The target is a bacterial alcohol dehydrogenase-like N-terminal domain-containing protein.

Target sequence: MLSCVIHGEGDLRVDELPVPSPGPGQALVAVRYGGVCGSDLHYWRHGGVGDFRLREPMVLGHEVVGTVVSYGDGPSGLAVGTEVAVHPATPCGVCPECASGRRNVCRDTRYLGSAARTPHVQGGFAARLVVPADQLRPLPAGLPLRRAALAEPL

Starting minibinder, 63 residues: GLYSAEADFEDDKVTVFDEDDNVVDEFDVDFKNDPKAVFKKLESKGYVLDELGDDVHSQLVKR

Predicted starting complex, target first:
């Protein structure tokens, strides 16, 4: 699949990467829209965002809207073909906050298209994206798709 | 003011919205062959990073 990959300051390329398959509890999304956040521009212009420096190639993008293509084993929630926004933050599941059931204040959250971790969390500016199925948000009826990608700033 | 840019990867288009969700700019980008044109075209139109600068809450401003 074609993917928008930042290799360093000023070095944005289209790379052909393997098409991912959803594992247990995951969904495969066909990406249509991406919000171009100032942080994406900053990775391109400066090779990082604040203290989050690029140390390896990374697919950009964390404001993603698309369509559900398939699921791995386990819960499937929303029907295949549903238009969705993708919540970009995945809790680690093992920190004290996660262990107490407070995943929303996870200490080691993985953000799509972020250099905060090593290895970097690969983003959603690619033809396909795999995310946990419970991070899909159905778009409200009547909400234009072009606007929905911008509705997930947190 | 503050601006938001949205890429449509199917129609090869970027749309820029103001704070009231009005379309204020629209331009074509060949995402498959030249994805960096998104950033170059935004810059040429005067859109730059808002200096609030975290990887979750960055909007564009026009110079």
């Amino acid at each position: 699949m074609l993917s928008c990959v930042i290799h360093g300051e000023g070095d944005l390329r289209v790379d052909e990467l393997p098409v991912p398959s959803p594992g247990p509890g995951q969904a495969l999304v066909a990406v249509r829209y991406g919000g171009v956040c100032g942080s994406d521009l900053h990775y391109w212009r400066h090779g990082g965002v604040g203290d989050f420096r690029l140390r390896e190639p990374m697919v950009l993008g964390h404001e993603v809207v698309g369509t559900v293509v398939s699921y791995g084993d386990g819960p499937s929630g929303l029907a295949v073909g549903t238009e969705v926004a993708v919540h970009p933050a995945t809790p680690c599941g093992v920190c004290p906050e996660c262990a107490s059931g407070r995943r929303n204040v996870c200490r080691d959250t993985r953000y799509l298209g972020s250099a905060a971790r090593t290895p970097h969390v690969q983003g959603g500016f690619a033809a396909r994206l795999v995310v946990p199925a419970d991070q899909l948000r159905p778009l409200p009826a009547g909400l234009p798709l072009r606007r929905a990608a911008l509705a997930e700033p947190l | 003011g503050l601006y938001s840019a949205e890429a449509d990867f199917e129609d090869d288009k970027v749309t820029v919205f103001d704070e009231d969700d009005n379309v204020v700019d629209e331009f074509d980008v060949d995402f498959k062959n030249d994805p960096k044109a998104v950033f170059k075209k935004l810059e040429s139109k005067g859109y730059v990073l808002d200096e609030l600068g975290d990887d979750v809450h960055s909007q564009l401003v026009k110079r």

All structures and effects described here come from computation, and none is measured by experiment.

## Step 1: A5F/F39R

The A5F/F39R variant's predicted engagement with the target fades sharply. In the starting binder, A5 makes a backbone hydrogen bond with target V36, while F39, on helix 1, nestles among target L12, V36, D40, L41, W44 and L60. The variant cannot be placed reliably. Crowding at position 5 or burial of a charge at 39 could be responsible. The starting design remains the baseline.

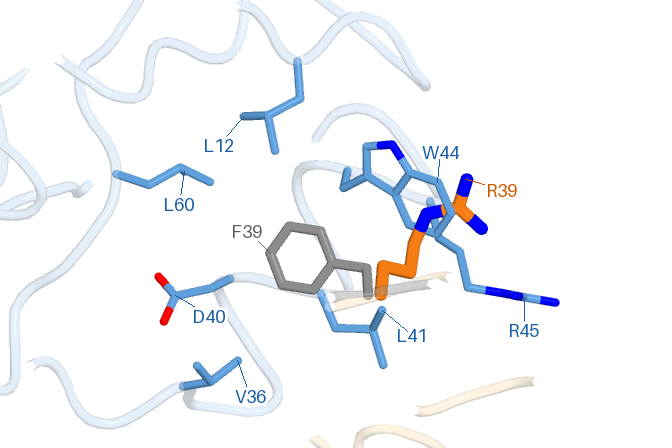
F39R, overlaid on the earlier pose near target L12, V36, L41 and W44, with the old side chain gray, the new one orange and target residues blue. The close-ups each come from a single predicted structure, whose polar contacts are dashed; the text follows the consensus of the predictions, so the two can differ.

## Step 2: A7I/V56T

Predicted affinity after A7I/V56T stands above that of the baseline. On binder strand 1, I7 keeps the backbone hydrogen bond to target G34 and extends to target V36 and F125, plausibly filling hydrophobic space that alanine leaves open. Binder T56 rests against target Y111, as valine did. Both replacements enter the baseline.

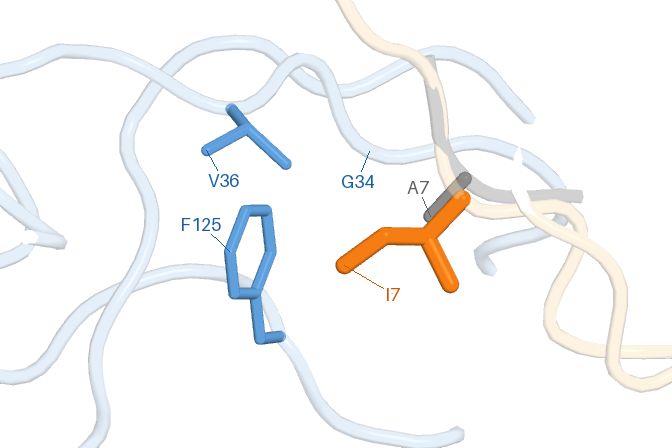
A7I beside target G34, V36 and F125.

## Step 3: K32M/P35L/F39M/T56L

With K32M/P35L/F39M/T56L, computed binding is greatly weakened. The original residues touch target L2, the L12–V14 stretch, the patch around W44, and Y111, respectively. No dependable arrangement emerges for the variant, so the loss cannot be traced to one contact. The baseline is kept.

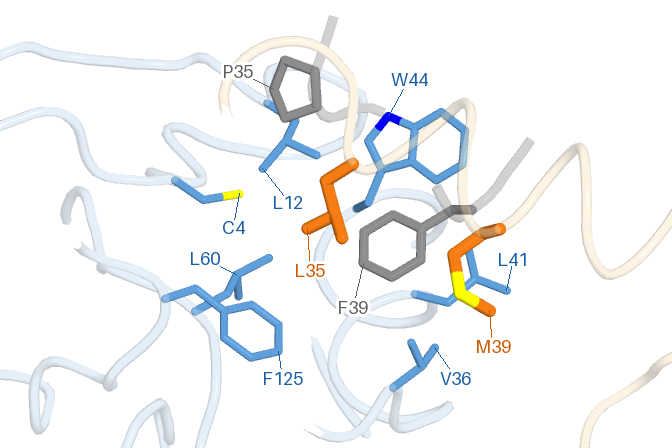
F39M and P35L among target C4, L12, V36, L41 and W44.

## Step 4: D8A/F31R/K40M/L42F

For D8A/F31R/K40M/L42F, predicted binding is much lower. Alanine cannot keep the salt bridge from binder D8 to target R32, and arginine brings a charge to where binder F31 meets target C4 and V14. Either could be costly, though the variant's placement is too uncertain to tell. None of the four is retained.

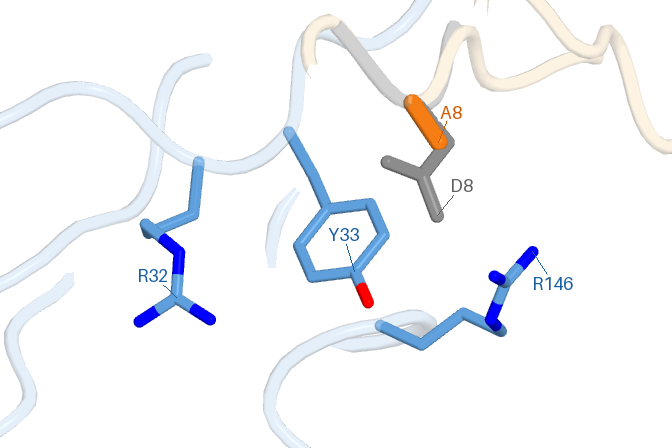
D8A with target R32, Y33 and R146.

## Step 5: E26D/P35M/T56L/S58H

The modeled complex suggests that E26D/P35M/T56L/S58H loosens binding. Binder M35 reaches target C4 but gives up proline's contacts with target R13 and V14, and binder L56 leaves target Y111. New contacts from binder H58 to target C37 and G38, replacing serine's hydrogen bonds, apparently do not compensate. The baseline stands.

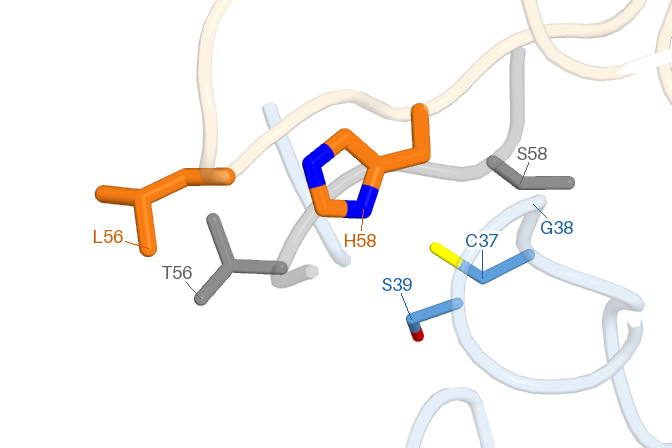
S58H and T56L near target C37, G38 and S39, with the old binder overlaid on the new pose.

## Step 6: E6D/D55P

E6D/D55P moves predicted binding in neither direction. Binder E6 lies against target Y33, R146 and L150 and bonds to the R147 backbone, whereas the shorter aspartate only grazes this area. Binder position 55 switches its backbone hydrogen bond from target H62 to S39. The glutamate's contacts seem either dispensable or offset, and the pair is not adopted.

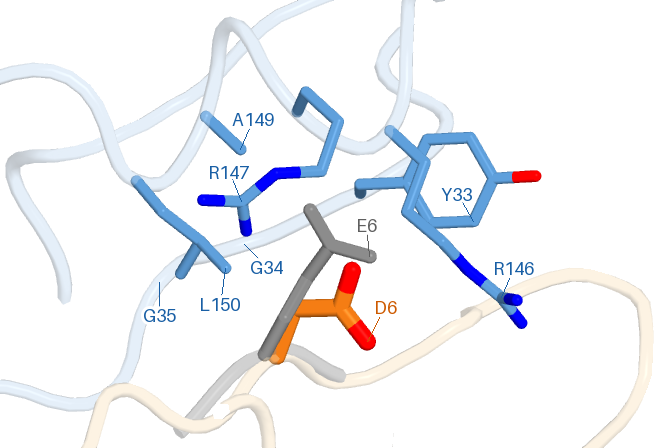
E6D beside target Y33, R146, R147 and L150.

## Step 7: A5W/D11E

The A5W/D11E variant's modeled engagement fades steeply, and no trustworthy complex forms. Glutamate preserves the charge with which binder D11 pairs with target R32, so suspicion falls on the tryptophan. As in step 1, a large ring may not fit where the binder's strand runs against target V36. The baseline is unchanged.

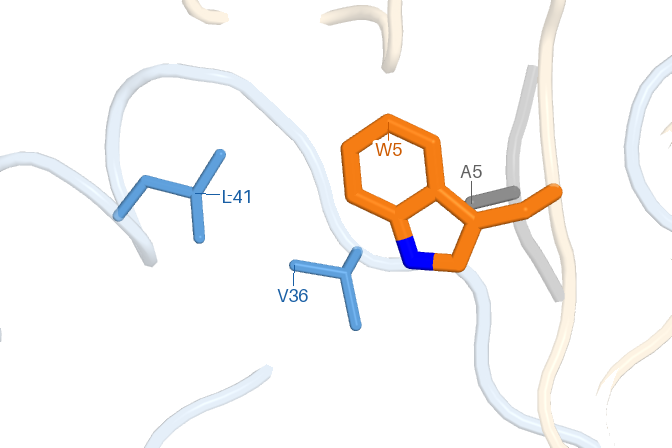
A5W next to target V36 and L41.

## Step 8: F17L/K36Y/E43Q/Q59N

Computed affinity after F17L/K36Y/E43Q/Q59N stands far below that of the baseline. On binder strand 2, L17 still touches target L150 but lacks the ring's reach to R146 and R147. Neutral Q43 forfeits the binder's salt bridge to target R45. These losses may outweigh a new hydrogen bond from binder Y36 to the target G10 backbone. The set is discarded.

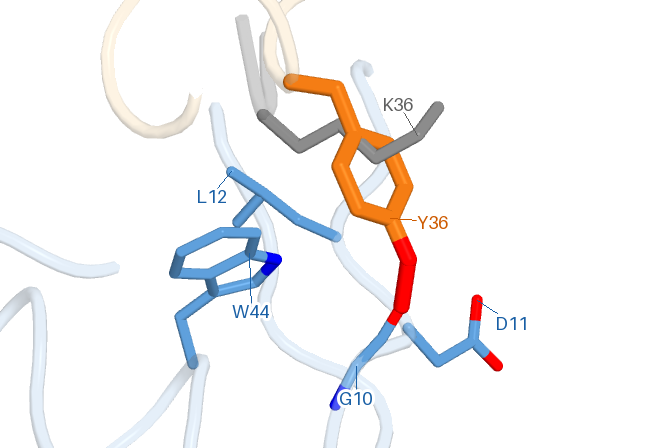
K36Y with target G10, D11, L12 and W44.

## Step 9: F39A/L49V/H57V

With F39A/L49V/H57V, predicted binding is essentially unchanged. Binder A39 retains only target W44 from phenylalanine's broad footprint, binder V49 adds target L41, and binder V57 loses histidine's contact with target L154. The contacts do not readily explain so mild a result, and F39 may contribute less than its many neighbors imply. The baseline stays.

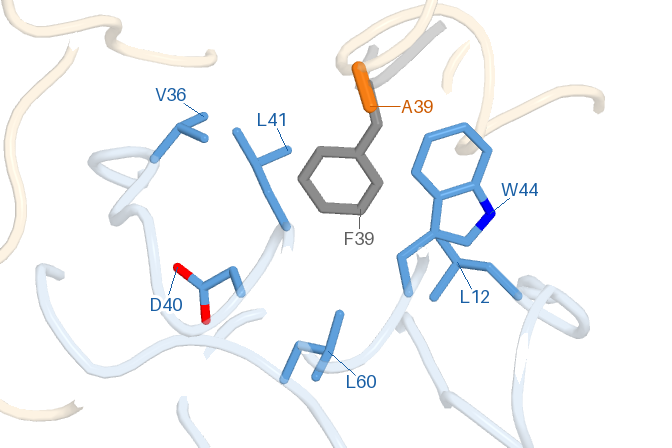
F39A amid target L12, V36, D40, L41, W44 and L60.

## Step 10: S4N/E10R/F39I

For S4N/E10R/F39I, modeled binding is steady. Binder N4 still meets target L150, and binder I39 keeps just target L41 and W44. At binder position 10, a salt bridge with target R32 gives way to two adjacent positive charges, which suggests that this bridge is not essential. Nothing is carried forward.

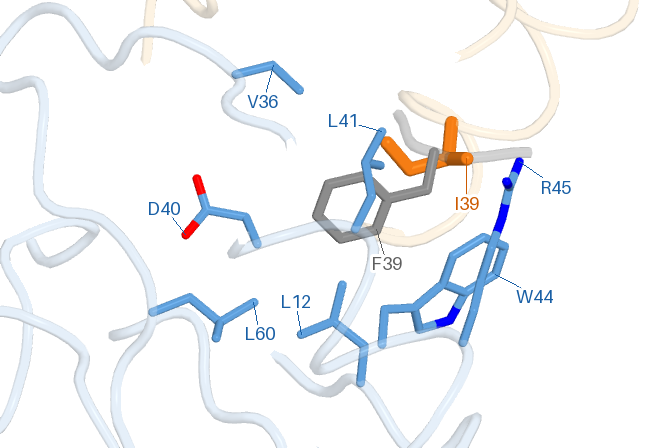
F39I facing target L12, V36, L41 and W44.

## Step 11: F31Y/A37Q/L49P

The modeled complex suggests that F31Y/A37Q/L49P tightens binding. On binder strand 4, P49 keeps leucine's contacts with target G38 and H42 and adds L41, perhaps because its compact ring suits this helix surface. Valine gains the same contact in step 9 without a net benefit, however. Binder Y31 still covers target C4 and V14, and binder Q37 has no lasting partner, so the cause remains open. All three join the baseline.

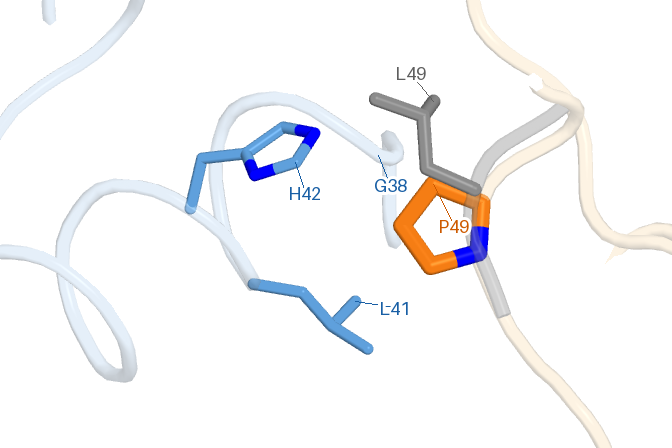
L49P against target G38, L41 and H42.

## Step 12: S4R/E6K/F9M/E10Q

S4R/E6K/F9M/E10Q shifts predicted binding downward. Binder M9 preserves the backbone hydrogen bond to target R32 but loses the ring's packing with V31, R32 and G34. Binder R4 and K6 also bring positive charge toward the helix bearing target R146 and R147, while binder Q10 trades a salt bridge for a hydrogen bond. Poorer packing and repulsion are both plausible causes. The baseline holds.

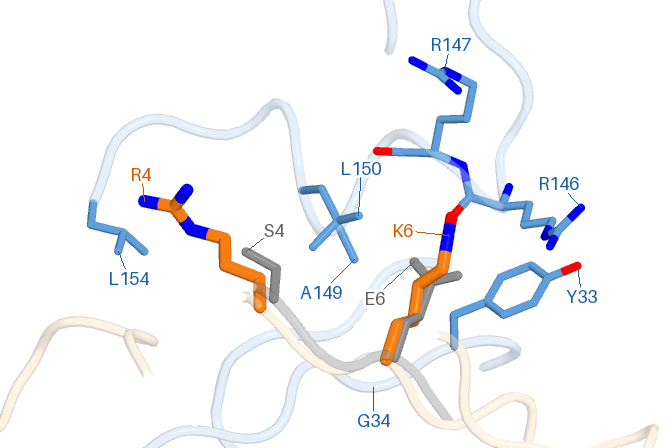
E6K and S4R near target Y33, R146, R147, A149 and L150.

## Step 13: E10Q/K32V/K36S/Q59P

The E10Q/K32V/K36S/Q59P variant's engagement is predicted to intensify. Binder S36 touches both target L12 and W44, where lysine meets only W44. Binder Q10 hydrogen-bonds to target R32 in place of the salt bridge, V32 in the binder merely brushes target L2, and binder P59 makes no stable contact. Elsewhere, binder D21 gains a salt bridge to target R147. Removing two lysines beside a nonpolar patch may help, although no replacement is isolated. This variant becomes the baseline.

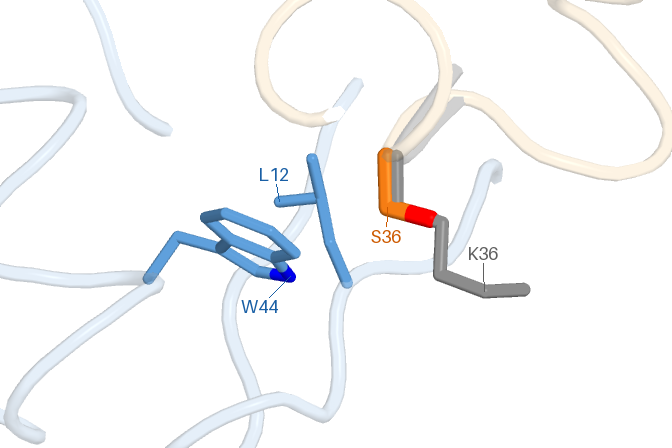
K36S beside target L12 and W44.

## Step 14: I7A/P49E

Expected affinity after I7A/P49E stands below that of the baseline. Binder A7 keeps its backbone bond but no longer reaches target V36 or F125, and binder E49 gains a hydrogen bond to target H42 while losing L41. Together with step 2, this points to a benefit from isoleucine at 7, though both comparisons include a second replacement. The baseline keeps I7 and P49.

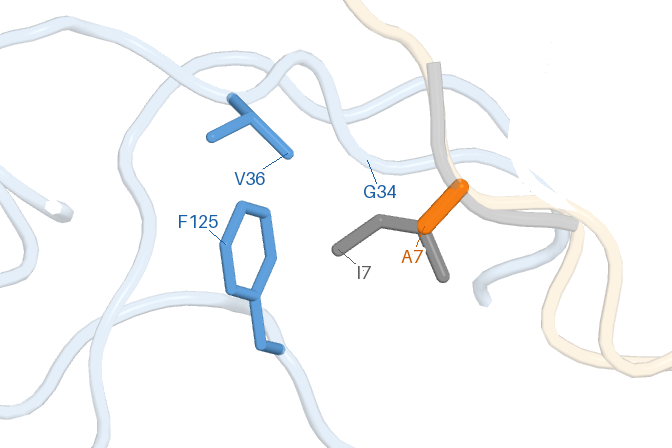
I7A with target G34, V36 and F125.

## Step 15: A5Y/K13R/F39W/E43G

With A5Y/K13R/F39W/E43G, computed binding is severely weakened. Binder Y5 retains the backbone bond to target V36, but nearby I7 loses target F125. Binder W39 lets go of target V36 and D40, and glycine at 43 removes the salt bridge to target R45. A ring at 5 and a missing acid at 43 each echo earlier large losses. The baseline is retained.

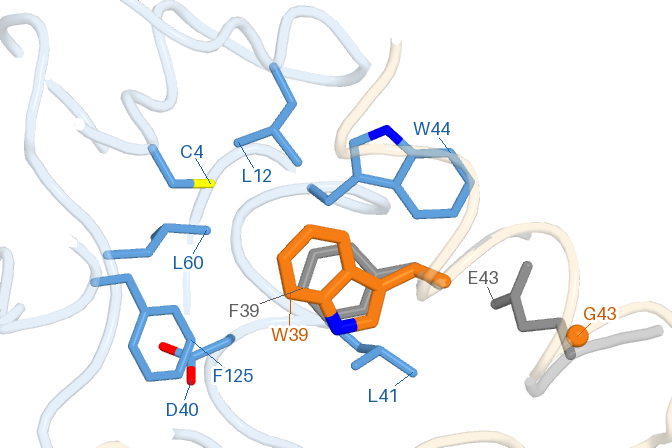
F39W and E43G near target L12, D40, L41, W44 and L60.

## Step 16: Q10D/P35A/F39V/T56Q

For Q10D/P35A/F39V/T56Q, predicted binding is lower. Binder D10 restores a salt bridge to target R32, but binder A35 loses target R13 and V14, and binder Q56 lacks threonine's backbone hydrogen bonds to target H62 and Y111. Binder V39 keeps the same partners as the isoleucine tolerated in step 10, making positions 35 and 56 likelier causes. The baseline does not change.

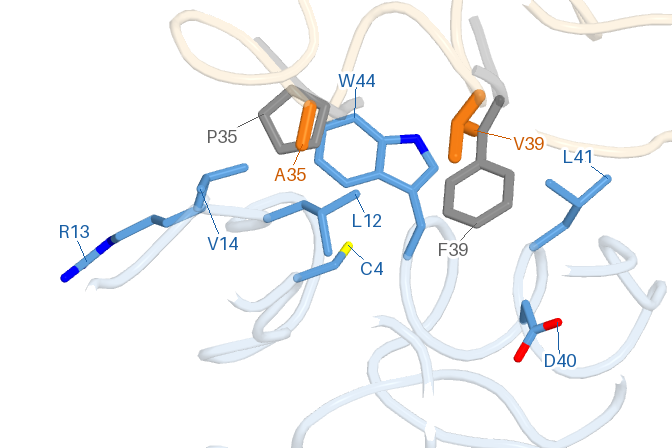
F39V and P35A among target L12, R13, V14, L41 and W44.

## Step 17: A5R/D8W/Q10W

A5R/D8W/Q10W sends modeled binding downward. Binder R5 maintains alanine's contacts with target V36. The tryptophans, however, give up a salt bridge and a hydrogen bond to target R32, and binder F9 between them loses its backbone bond to that residue. Their bulk may pry this segment away from the target strand. The replacements are dropped.

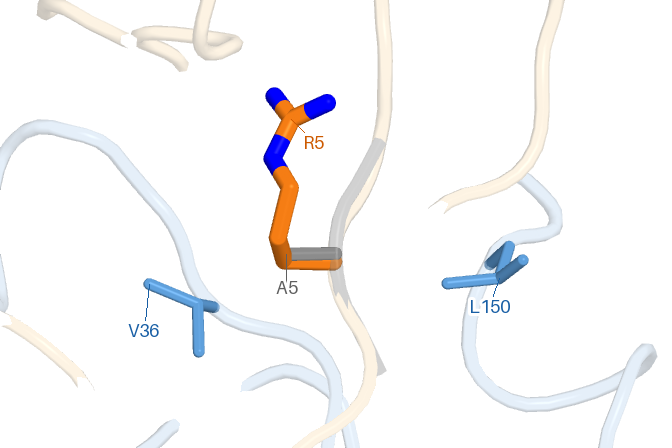
A5R with target V36 and L150.

## The resulting design

The best design is the baseline from step 13, which carries A7I/E10Q/F31Y/K32V/K36S/A37Q/L49P/V56T/Q59P. It is predicted to bind far better than the start, with a confidently modeled interface.

Final sequence: GLYSAEIDFQDDKVTVFDEDDNVVDEFDVDYVNDPSQVFKKLESKGYVPDELGDDTHSPLVKR

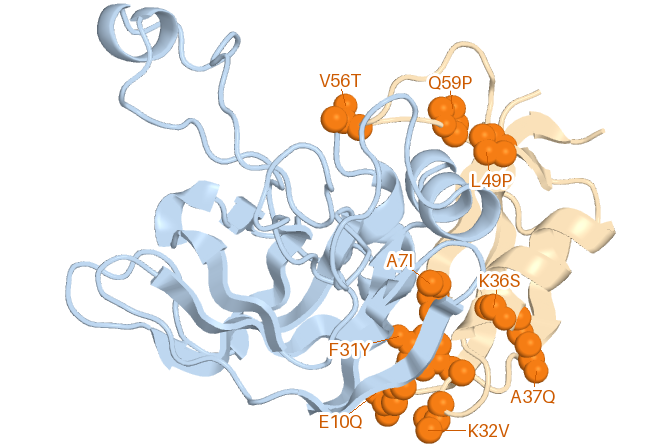
The whole final complex, with the target pale blue, the binder pale orange and side chains that differ from the start as orange spheres.

## What the target wants

Because every step combines replacements, preferences at single positions are inferences. The predictions favor a binder whose residues 5, 7 and 9 pair through the backbone with target V36, G34 and R32. Position 5 is best kept small, while isoleucine at 7 and phenylalanine at 9 supply hydrophobic packing against target F125. Acidic residues at binder 8 and 43 suit target R32 and R45, and phenylalanine at 17 covers target R147 and L150. Position 10 does not need a charge.

Around this core, the favored binder has proline at 35 against target L12–V14, an aromatic ring at 31, serine at 36, proline at 49 beside target L41 and H42, and threonine at 56 against target Y111. Binder F39 makes broad contact, yet variants with alanine or isoleucine there hold level.

The predictions disfavor variants with bulky residues at 5, especially aromatic ones, as well as those that remove the acids at 8 or 43, replace P35, or put leucine or glutamine at 56.